The target is a Rieske domain-containing protein from a Chloroflexota bacterium.

Target sequence: MAGVAVAGVSARFFVGNALEVTPGQWAKVDEIARLPAGQMHTVIYRVRTKDAWRTTERTGALYAFSANGIDYTVLDATCTHLGCIVHWQEEREQFSCPCHEGFFSRTGEVLGGPPPRPLASVQTKIEEGVLYALV

Starting minibinder sequence: REELRKKLEELQKEIKAYEESLRITEILIRENKENGNHHQARQLERQAAMIRRKIEELEFQEYIVIQLLN

Predicted complex (target, then binder):
């Protein structure tokens, strides 16, 4: 068991993911200038996936944060318990699941309640002053 | 009296946070329906119903605090 990042799951799960042949897509999060450090930013992304003769649009919600305005963390907003969209509690510096009392840290680690795993961390890149997330 | 005003402010901030989760969830419901992903849309609708119940609970608490401040 590798035990890193995505590897918080078993090898069986990892093999199952490798059999899903939907490649990730880079979605624009926002210009860095619109993502000041020290604030949690909510982003709704939309990406199109072409599957044979159909174009399917996927949407989702992400949270972006940087303490220094240089290195950004992007988390999937989907609670790992039952898939509700978590919200950020600024004064408590934690995420809370609105459906069941699950809590996550700023970096997505479980702080309490039913969630079995951290919020999913999303790969990022910055190009020409724009933050992208691999969704 | 001052403690009640702080509680009211906290409730209002909490309601606003839950309303943001609901807003995002409703956007995702609409987009999944438009894309033909009806199974996912139904799952999201159940989640939205749970969020709405939580908001109703908080709004009742808000109402009580407002009455105590009068």
């Amino acid at each position: 068991m590798a035990g890193v990042a995505v590897a918080g799951v078993s090898a069986r799960f990892f093999v199952g993911n490798a059999l899903e042949v939907t490649p990730g897509q880079w979605a624009k999060v926002d210009e860095i200038a619109r993502l000041p450090a020290g604030q949690m930013h909510t982003v709704i992304y939309r990406v199109r996936t072409k599957d044979a003769w159909r174009t399917t649009e996927r949407t989702g919600a992400l949270y972006a944060f940087s303490a220094n305005g240089i290195d950004y963390t992007v988390l999937d907003a989907t609670c790992t318990h039952l898939g509700c969209i978590v919200h950020w509690q600024e004064e408590r510096e934690q995420f809370s699941c609105p459906c069941h009392e699950g809590f996550f840290s700023r970096t997505g680690e479980v702080l309490g309640g039913p969630p079995p795993r951290p919020l999913a961390s999303v790969q990022t890149k910055i190009e020409e002053g724009v933050l992208y997330a691999l969704v | 009296r001052e403690e009640l005003r702080k509680k009211l402010e906290e409730l209002q901030k909490e309601i606003k946070a839950y309303e943001e989760s609901l807003r995002i969830t409703e956007i995702l419901i609409r987009e999944n329906k438009e894309n033909g992903n009806h199974h996912q849309a139904r799952q999201l609708e159940r989640q939205a119903a749970m969020i709405r119940r939580k908001i109703e609970e908080l709004e009742f608490q808000e109402y009580i605090v407002i009455q105590l401040l009068n």

All structures and outcomes here are computed predictions, not experimental measurements.

## Mutant 1: K54R

Lys54, in the binder's second helix, only grazes the target's Pro98 and Glu101. What does K54R do?

Predicted binding is about the same, so the starting design remains the parent, the best design so far on which each mutant is built. Arg54 forms a salt bridge with Glu101, but the cost of shedding water and fixing a flexible side chain may cancel the gain.

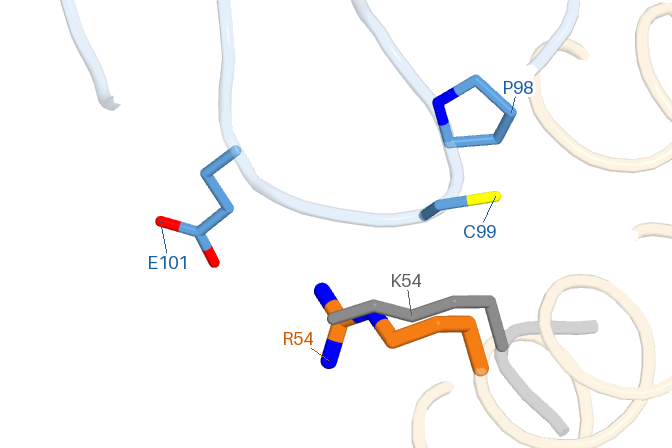
K54R beside target Pro98, Cys99 and Glu101, with the old side chain gray, the new one orange and the target's residues blue. Throughout, dashed lines are the polar contacts of just the one model drawn; the text counts only contacts that most of the models share.

## Mutant 2: E31L

Glu31, in the binder's first helix, lies against target Arg46 and Thr59 and forms a salt bridge with the arginine. How does E31L fare?

The replacement is predicted to improve binding, and this mutant becomes the parent. Leu31 rests on the same two residues without the salt bridge, while binder Asn32 gains a hydrogen bond to Thr59. Covering the nonpolar parts of Arg46 and Thr59 may be worth more than pairing charges here.

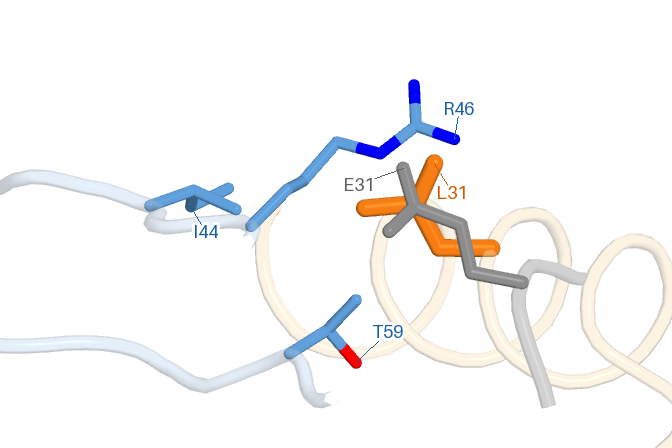
E31L with target Ile44, Arg46 and Thr59.

## Mutant 3: N35A/E56K

Binder Asn35, in helix 1, touches target Glu57, while binder Glu56, in helix 2, has no lasting target contact. What follows from N35A/E56K?

Predicted binding hardly moves, and neither replacement is kept. Ala35 still meets Glu57, and Lys56 stays out of contact. Binder Gln47 gains a hydrogen bond to the backbone of target Ile85, but binder Ala17 and Ile24 lose contact with target His87 and Ile85, respectively. These shifts may offset one another.

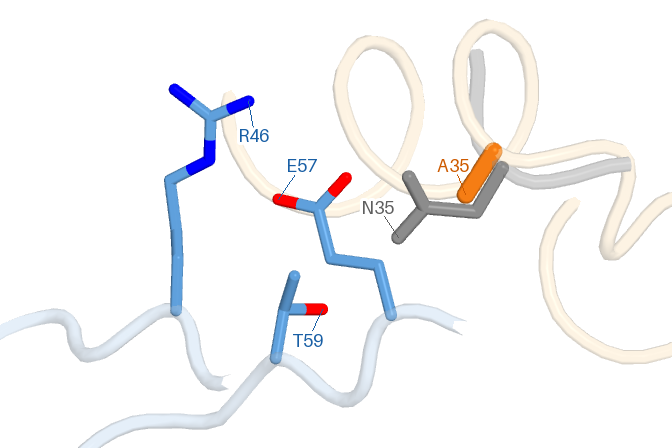
N35A with target Arg46, Glu57 and Thr59.

## Mutant 4: T25W

Thr25, in the binder's first helix, just brushes target Ile85. What happens with the much larger side chain of T25W?

This mutant is predicted to bind worse and is dropped. Trp25 lies against target Ile85 and Pro98, so the contacts alone do not explain the loss. The bulky ring may fit only with some strain.

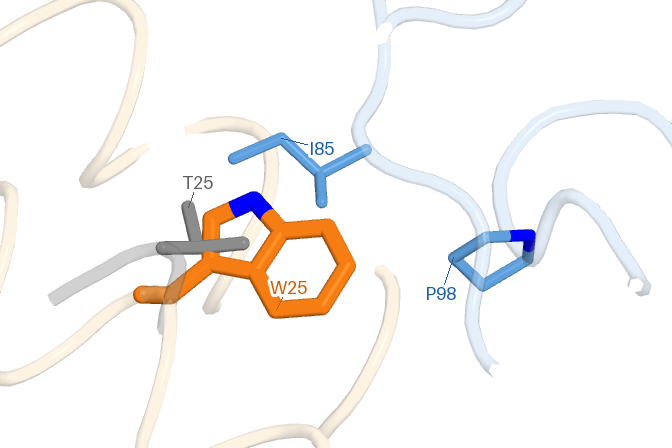
T25W with target Ile85 and Pro98.

## Mutant 5: L28E

Binder Leu28, in helix 1, sits against target Thr59, Gly60 and Ile85. What is the effect of L28E?

It is predicted to impair binding severely, and the parent stays. No reliable bound arrangement emerges, so the contacts of Glu28 are unknown. A likely reason is that a carboxylate is costly to bury on this uncharged patch, which suits a nonpolar leucine.

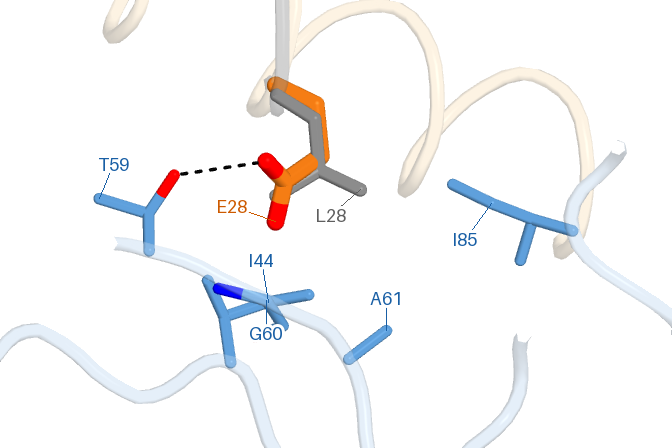
L28E with target Ile44, Thr59, Gly60, Ala61 and Ile85.

## Mutant 6: K54L

In the parent, Lys54 of helix 2 makes only glancing contact with target Pro98. How does K54L compare?

The mutant is predicted to bind worse, so lysine stays. Leu54 settles against Pro98 and binder Gln47 gains a hydrogen bond to the backbone of target Ile85, but binder Ile24 loses its contact with Ile85. Since arginine is tolerated, this position may prefer a long, positive side chain near target Glu101.

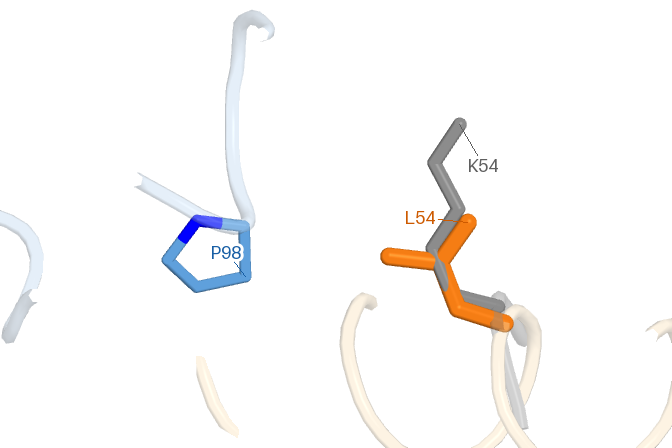
K54L with target Pro98.

## Mutant 7: K54I

K54I puts a beta-branched side chain in place of the same lysine, which skims target Pro98. What is the result?

Isoleucine is also predicted to impair binding and is not kept. Ile54 scarcely reaches Pro98. Binder Gln47 gains contacts with target Ile85 and Pro98, but in helix 1, Ala17, Tyr18 and Ile24 lose theirs with target His87, Pro98 and Ile85, respectively. Both nonpolar replacements remove a charge and may disturb how helix 1 sits.

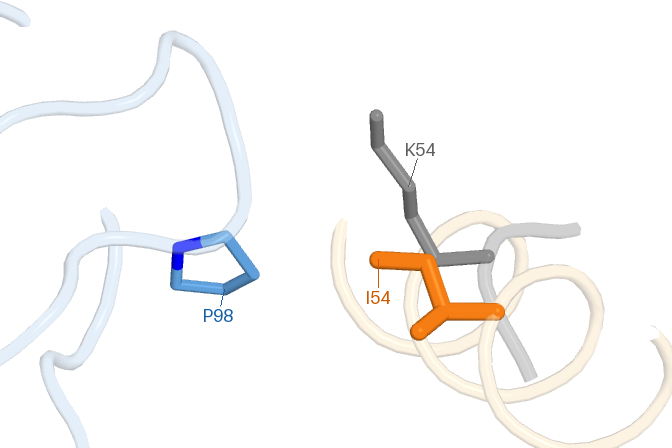
K54I with target Pro98.

## Mutant 8: N35H

Asn35, near the end of the binder's first helix, rests against target Glu57. Does N35H make a difference?

Binding is predicted to be much the same, and the parent is retained. His35 keeps the contact and adds a hydrogen bond to Glu57, which may be little better than the bonds both groups can make with water.

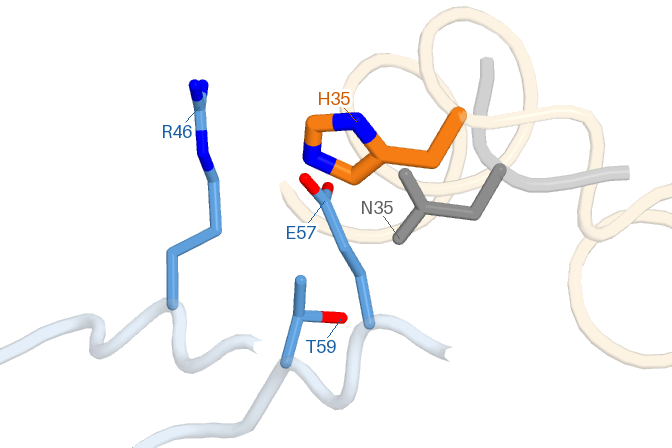
N35H with target Arg46, Glu57 and Thr59.

## Mutant 9: K7R/A17G

In the binder's first helix, Lys7 has no persistent target contact and Ala17 touches target His87. How does K7R/A17G fare?

This mutant is predicted to bind far better and becomes the parent, now carrying K7R/A17G/E31L. Arg7 stays out of contact, while the backbone of Gly17 hydrogen-bonds to His87. Binder Glu20 now lies against that histidine, and binder Ser21 stops packing against it but keeps its hydrogen bond. Binder Gln47 trades a hydrogen bond to the backbone of target Gly83 for one to that of Leu82, and loses contact with target Cys99.

Glycine usually destabilizes a helix, but removing the methyl group may let His87 approach the backbone. Neither replacement is tested alone, so the credit belongs to the pair.

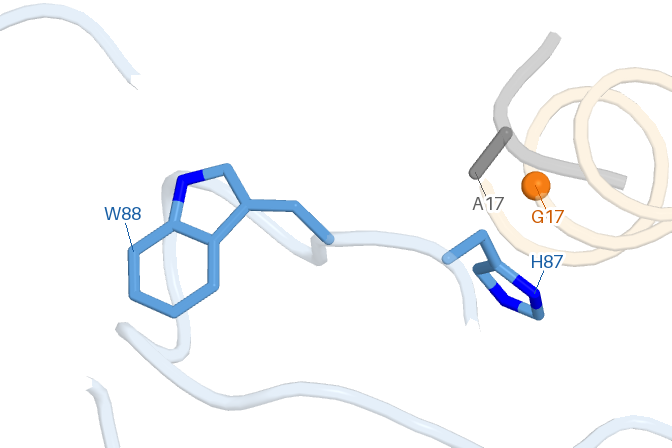
A17G with target His87 and Trp88.

## Mutant 10: Y18F

Binder Tyr18, in helix 1, lies against target His87 and Pro98. What happens when Y18F removes its hydroxyl group?

Predicted binding is essentially unchanged, and tyrosine stays. Phe18 keeps both contacts, suggesting that the hydroxyl is dispensable. Binder Gln47 gains a hydrogen bond to the backbone of target Gly83, and binder Lys54 meets target Pro98 and Cys99, with no evident benefit.

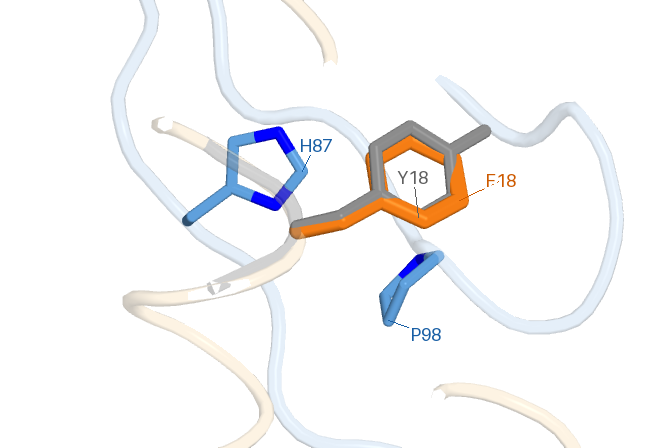
Y18F with target His87 and Pro98.

## Mutant 11: I51L

Ile51, in the binder's second helix, rests on target Pro98. What comes of I51L, an exchange of isomers?

It is predicted to impair binding greatly and is discarded. Leu51 still touches Pro98, but helix 1 loses the salt bridge from Lys13 to target Glu91, along with the contacts of Gly17 and Glu20 with target His87. Moving the side chain's branch point probably shifts how the whole binder sits.

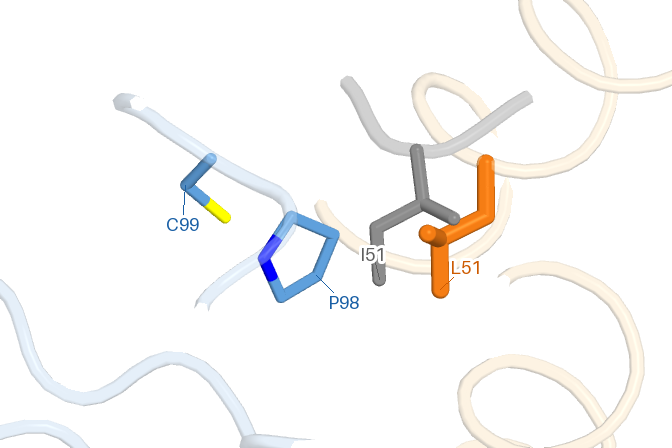
I51L with target Pro98 and Cys99.

## Mutant 12: K13S/Y18R

In binder helix 1, Lys13 forms a salt bridge with target Glu91, and Tyr18 touches target His87 and Pro98. What does K13S/Y18R do?

The mutant is predicted to bind about as well as the parent, which stays. Ser13 hardly reaches Glu91. Arg18 leaves His87 but lies against Pro98 and hydrogen-bonds to its backbone, and binder Ile51 gains contact with target Cys99. Either these gains balance the lost salt bridge, or that bridge matters little.

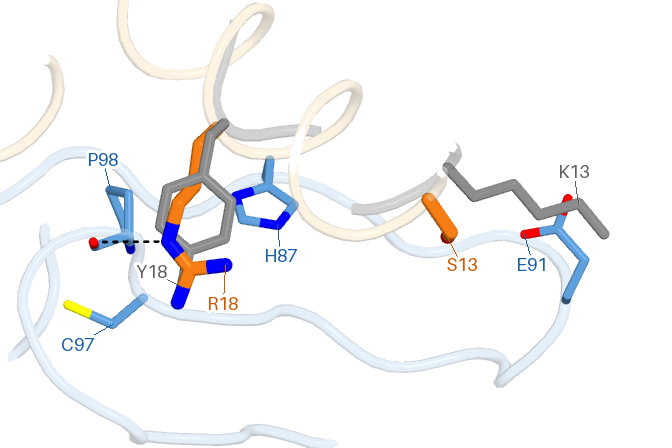
K13S/Y18R with target His87, Glu91, Cys97 and Pro98.

## Mutant 13: N35K/Q47W

Binder Asn35, in helix 1, hydrogen-bonds to target Glu57. Binder Gln47, in helix 2, hydrogen-bonds to the backbone of target Leu82 and touches Cys84. How does N35K/Q47W compare?

Together the replacements are predicted to impair binding, and neither is kept. Lys35 forms a salt bridge with Glu57 but sits near the like charge of target Arg46. Trp47 covers target Leu82, Gly83 and Cys84 without the hydrogen bond. Repulsion, the lost bond or both could be responsible.

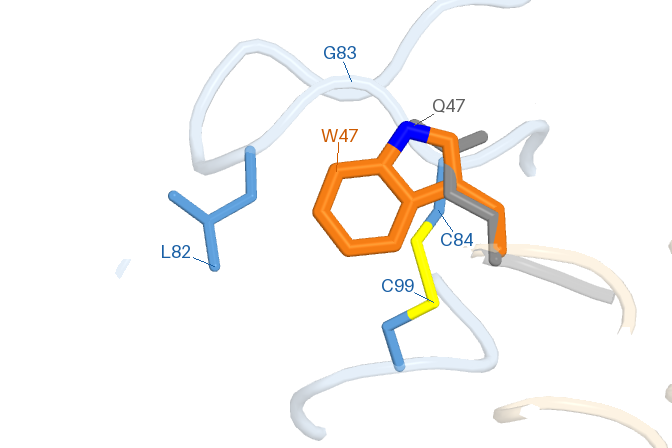
Q47W with target Leu82, Gly83, Cys84 and Cys99.

## Mutant 14: Y18F/Q43F

Binder Tyr18 contacts target His87 and Pro98, while Gln43, in helix 2, has no stable partner on the target. What is the effect of Y18F/Q43F?

There is no clear change in predicted binding, so the parent stands. Phe18 again preserves both contacts. Phe43 only brushes target Leu82 and Gly83, probably burying too little surface to matter.

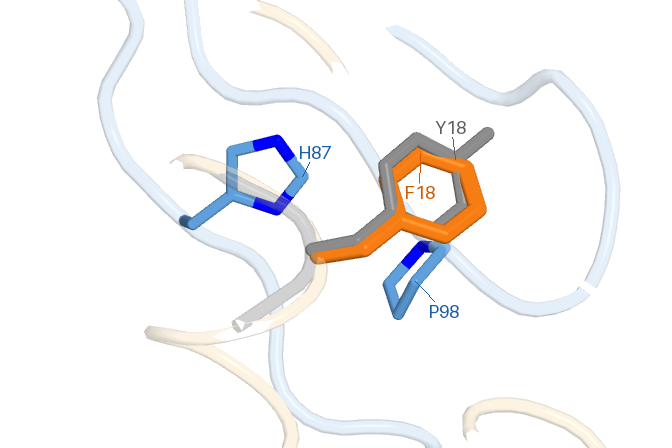
Y18F with target His87 and Pro98.

## Mutant 15: S21W

Binder Ser21, in helix 1, hydrogen-bonds to target His87 and the backbone of Ile85, and touches Pro98. What follows from S21W?

This mutant is predicted to bind far worse and is set aside. Trp21 keeps a bond to the Ile85 backbone and spreads over target Ile85, Val86, His87 and Pro98. However, binder positions 17 and 21 both lose their hydrogen bonds to His87, and binder Lys13 parts from target Glu91. The large ring probably wedges this stretch of helix away from the target.

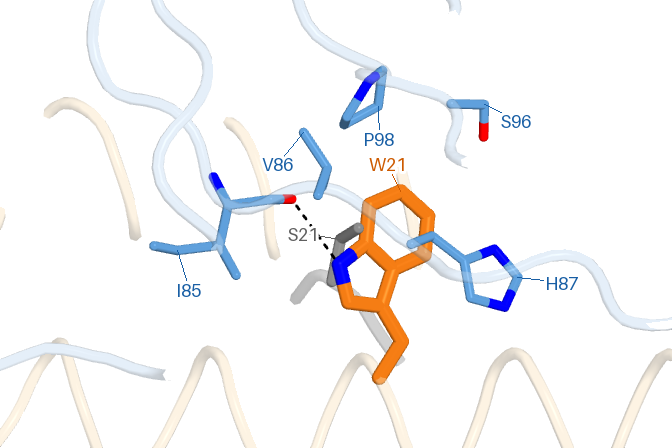
S21W with target Ile85, Val86, His87, Ser96 and Pro98.

## Mutant 16: Y18M

Binder Tyr18 presents an aromatic ring to target His87 and Pro98. What happens when Y18M substitutes a flexible chain?

Predicted binding stays about level, and the replacement is not carried forward. Met18 retains only the Pro98 contact. Tyrosine, phenylalanine, arginine and methionine all reach that proline, which suggests that doing so matters more than having a ring.

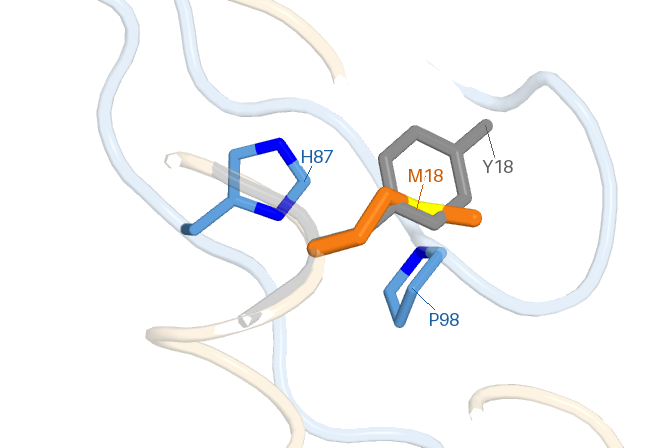
Y18M with target His87 and Pro98.

## Mutant 17: I27T/Q43F

Binder Ile27, in helix 1, leans on target Ile44, while binder Gln43 makes no lasting contact. How does I27T/Q43F fare?

The pair is predicted to leave binding about the same, and the parent stays. Thr27 still meets Ile44, perhaps through its methyl group, and Phe43 again only grazes target Leu82 and Gly83. Neither position seems very demanding.

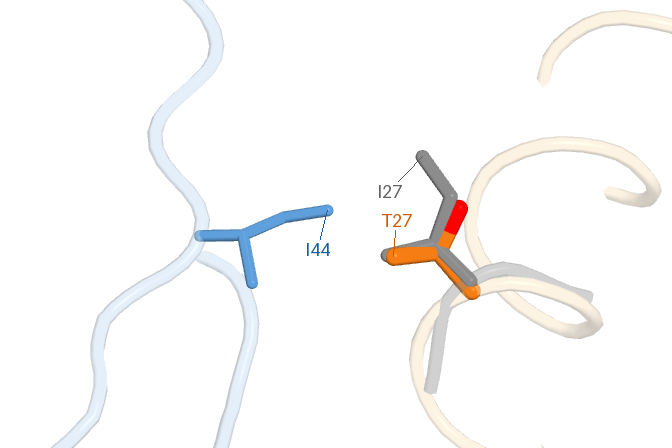
I27T with target Ile44.

## What this target wants

The best design overall is mutant 9, which carries K7R/A17G/E31L and is predicted to bind far better than the start, with a confidently modelled interface.

Final sequence: REELRKRLEELQKEIKGYEESLRITEILIRLNKENGNHHQARQLERQAAMIRRKIEELEFQEYIVIQLLN

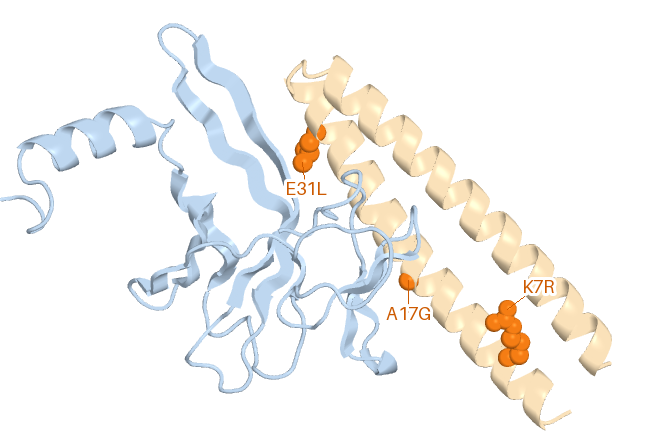
The final complex, with the target pale blue, the binder pale orange and the side chains that differ from the start as orange spheres.

The predictions favor a first helix that lies close to target His87, with small residues at binder positions 17 and 21 supplying hydrogen bonds and Glu20 alongside, though Gly17 is tested only together with Arg7. Farther along, they favor nonpolar side chains: Ile24 on target Thr42 and Ile85, Leu28 on Thr59, Gly60 and Ile85, and Leu31 on Arg46 and Thr59.

In the second helix, they favor isoleucine at 51 against target Pro98 and lysine or arginine at 54. Binder Met50 covers target Cys99 but, like Glu20 and Ile24, is never varied. Binder Gln47 offers a hydrogen bond to the target's backbone that may be worth keeping. Positions 18, 27 and 43 tolerate the replacements tried, 35 accepts alanine or histidine, and Lys13 can give way to serine, at least alongside Arg18.

The changes to avoid, by these predictions, are tryptophan at 21 or 25, glutamate at 28, leucine at 51, leucine or isoleucine at 54, and the N35K/Q47W pair. An added contact alone is a poor guide to predicted binding, especially when it comes at the expense of the close fit around target His87.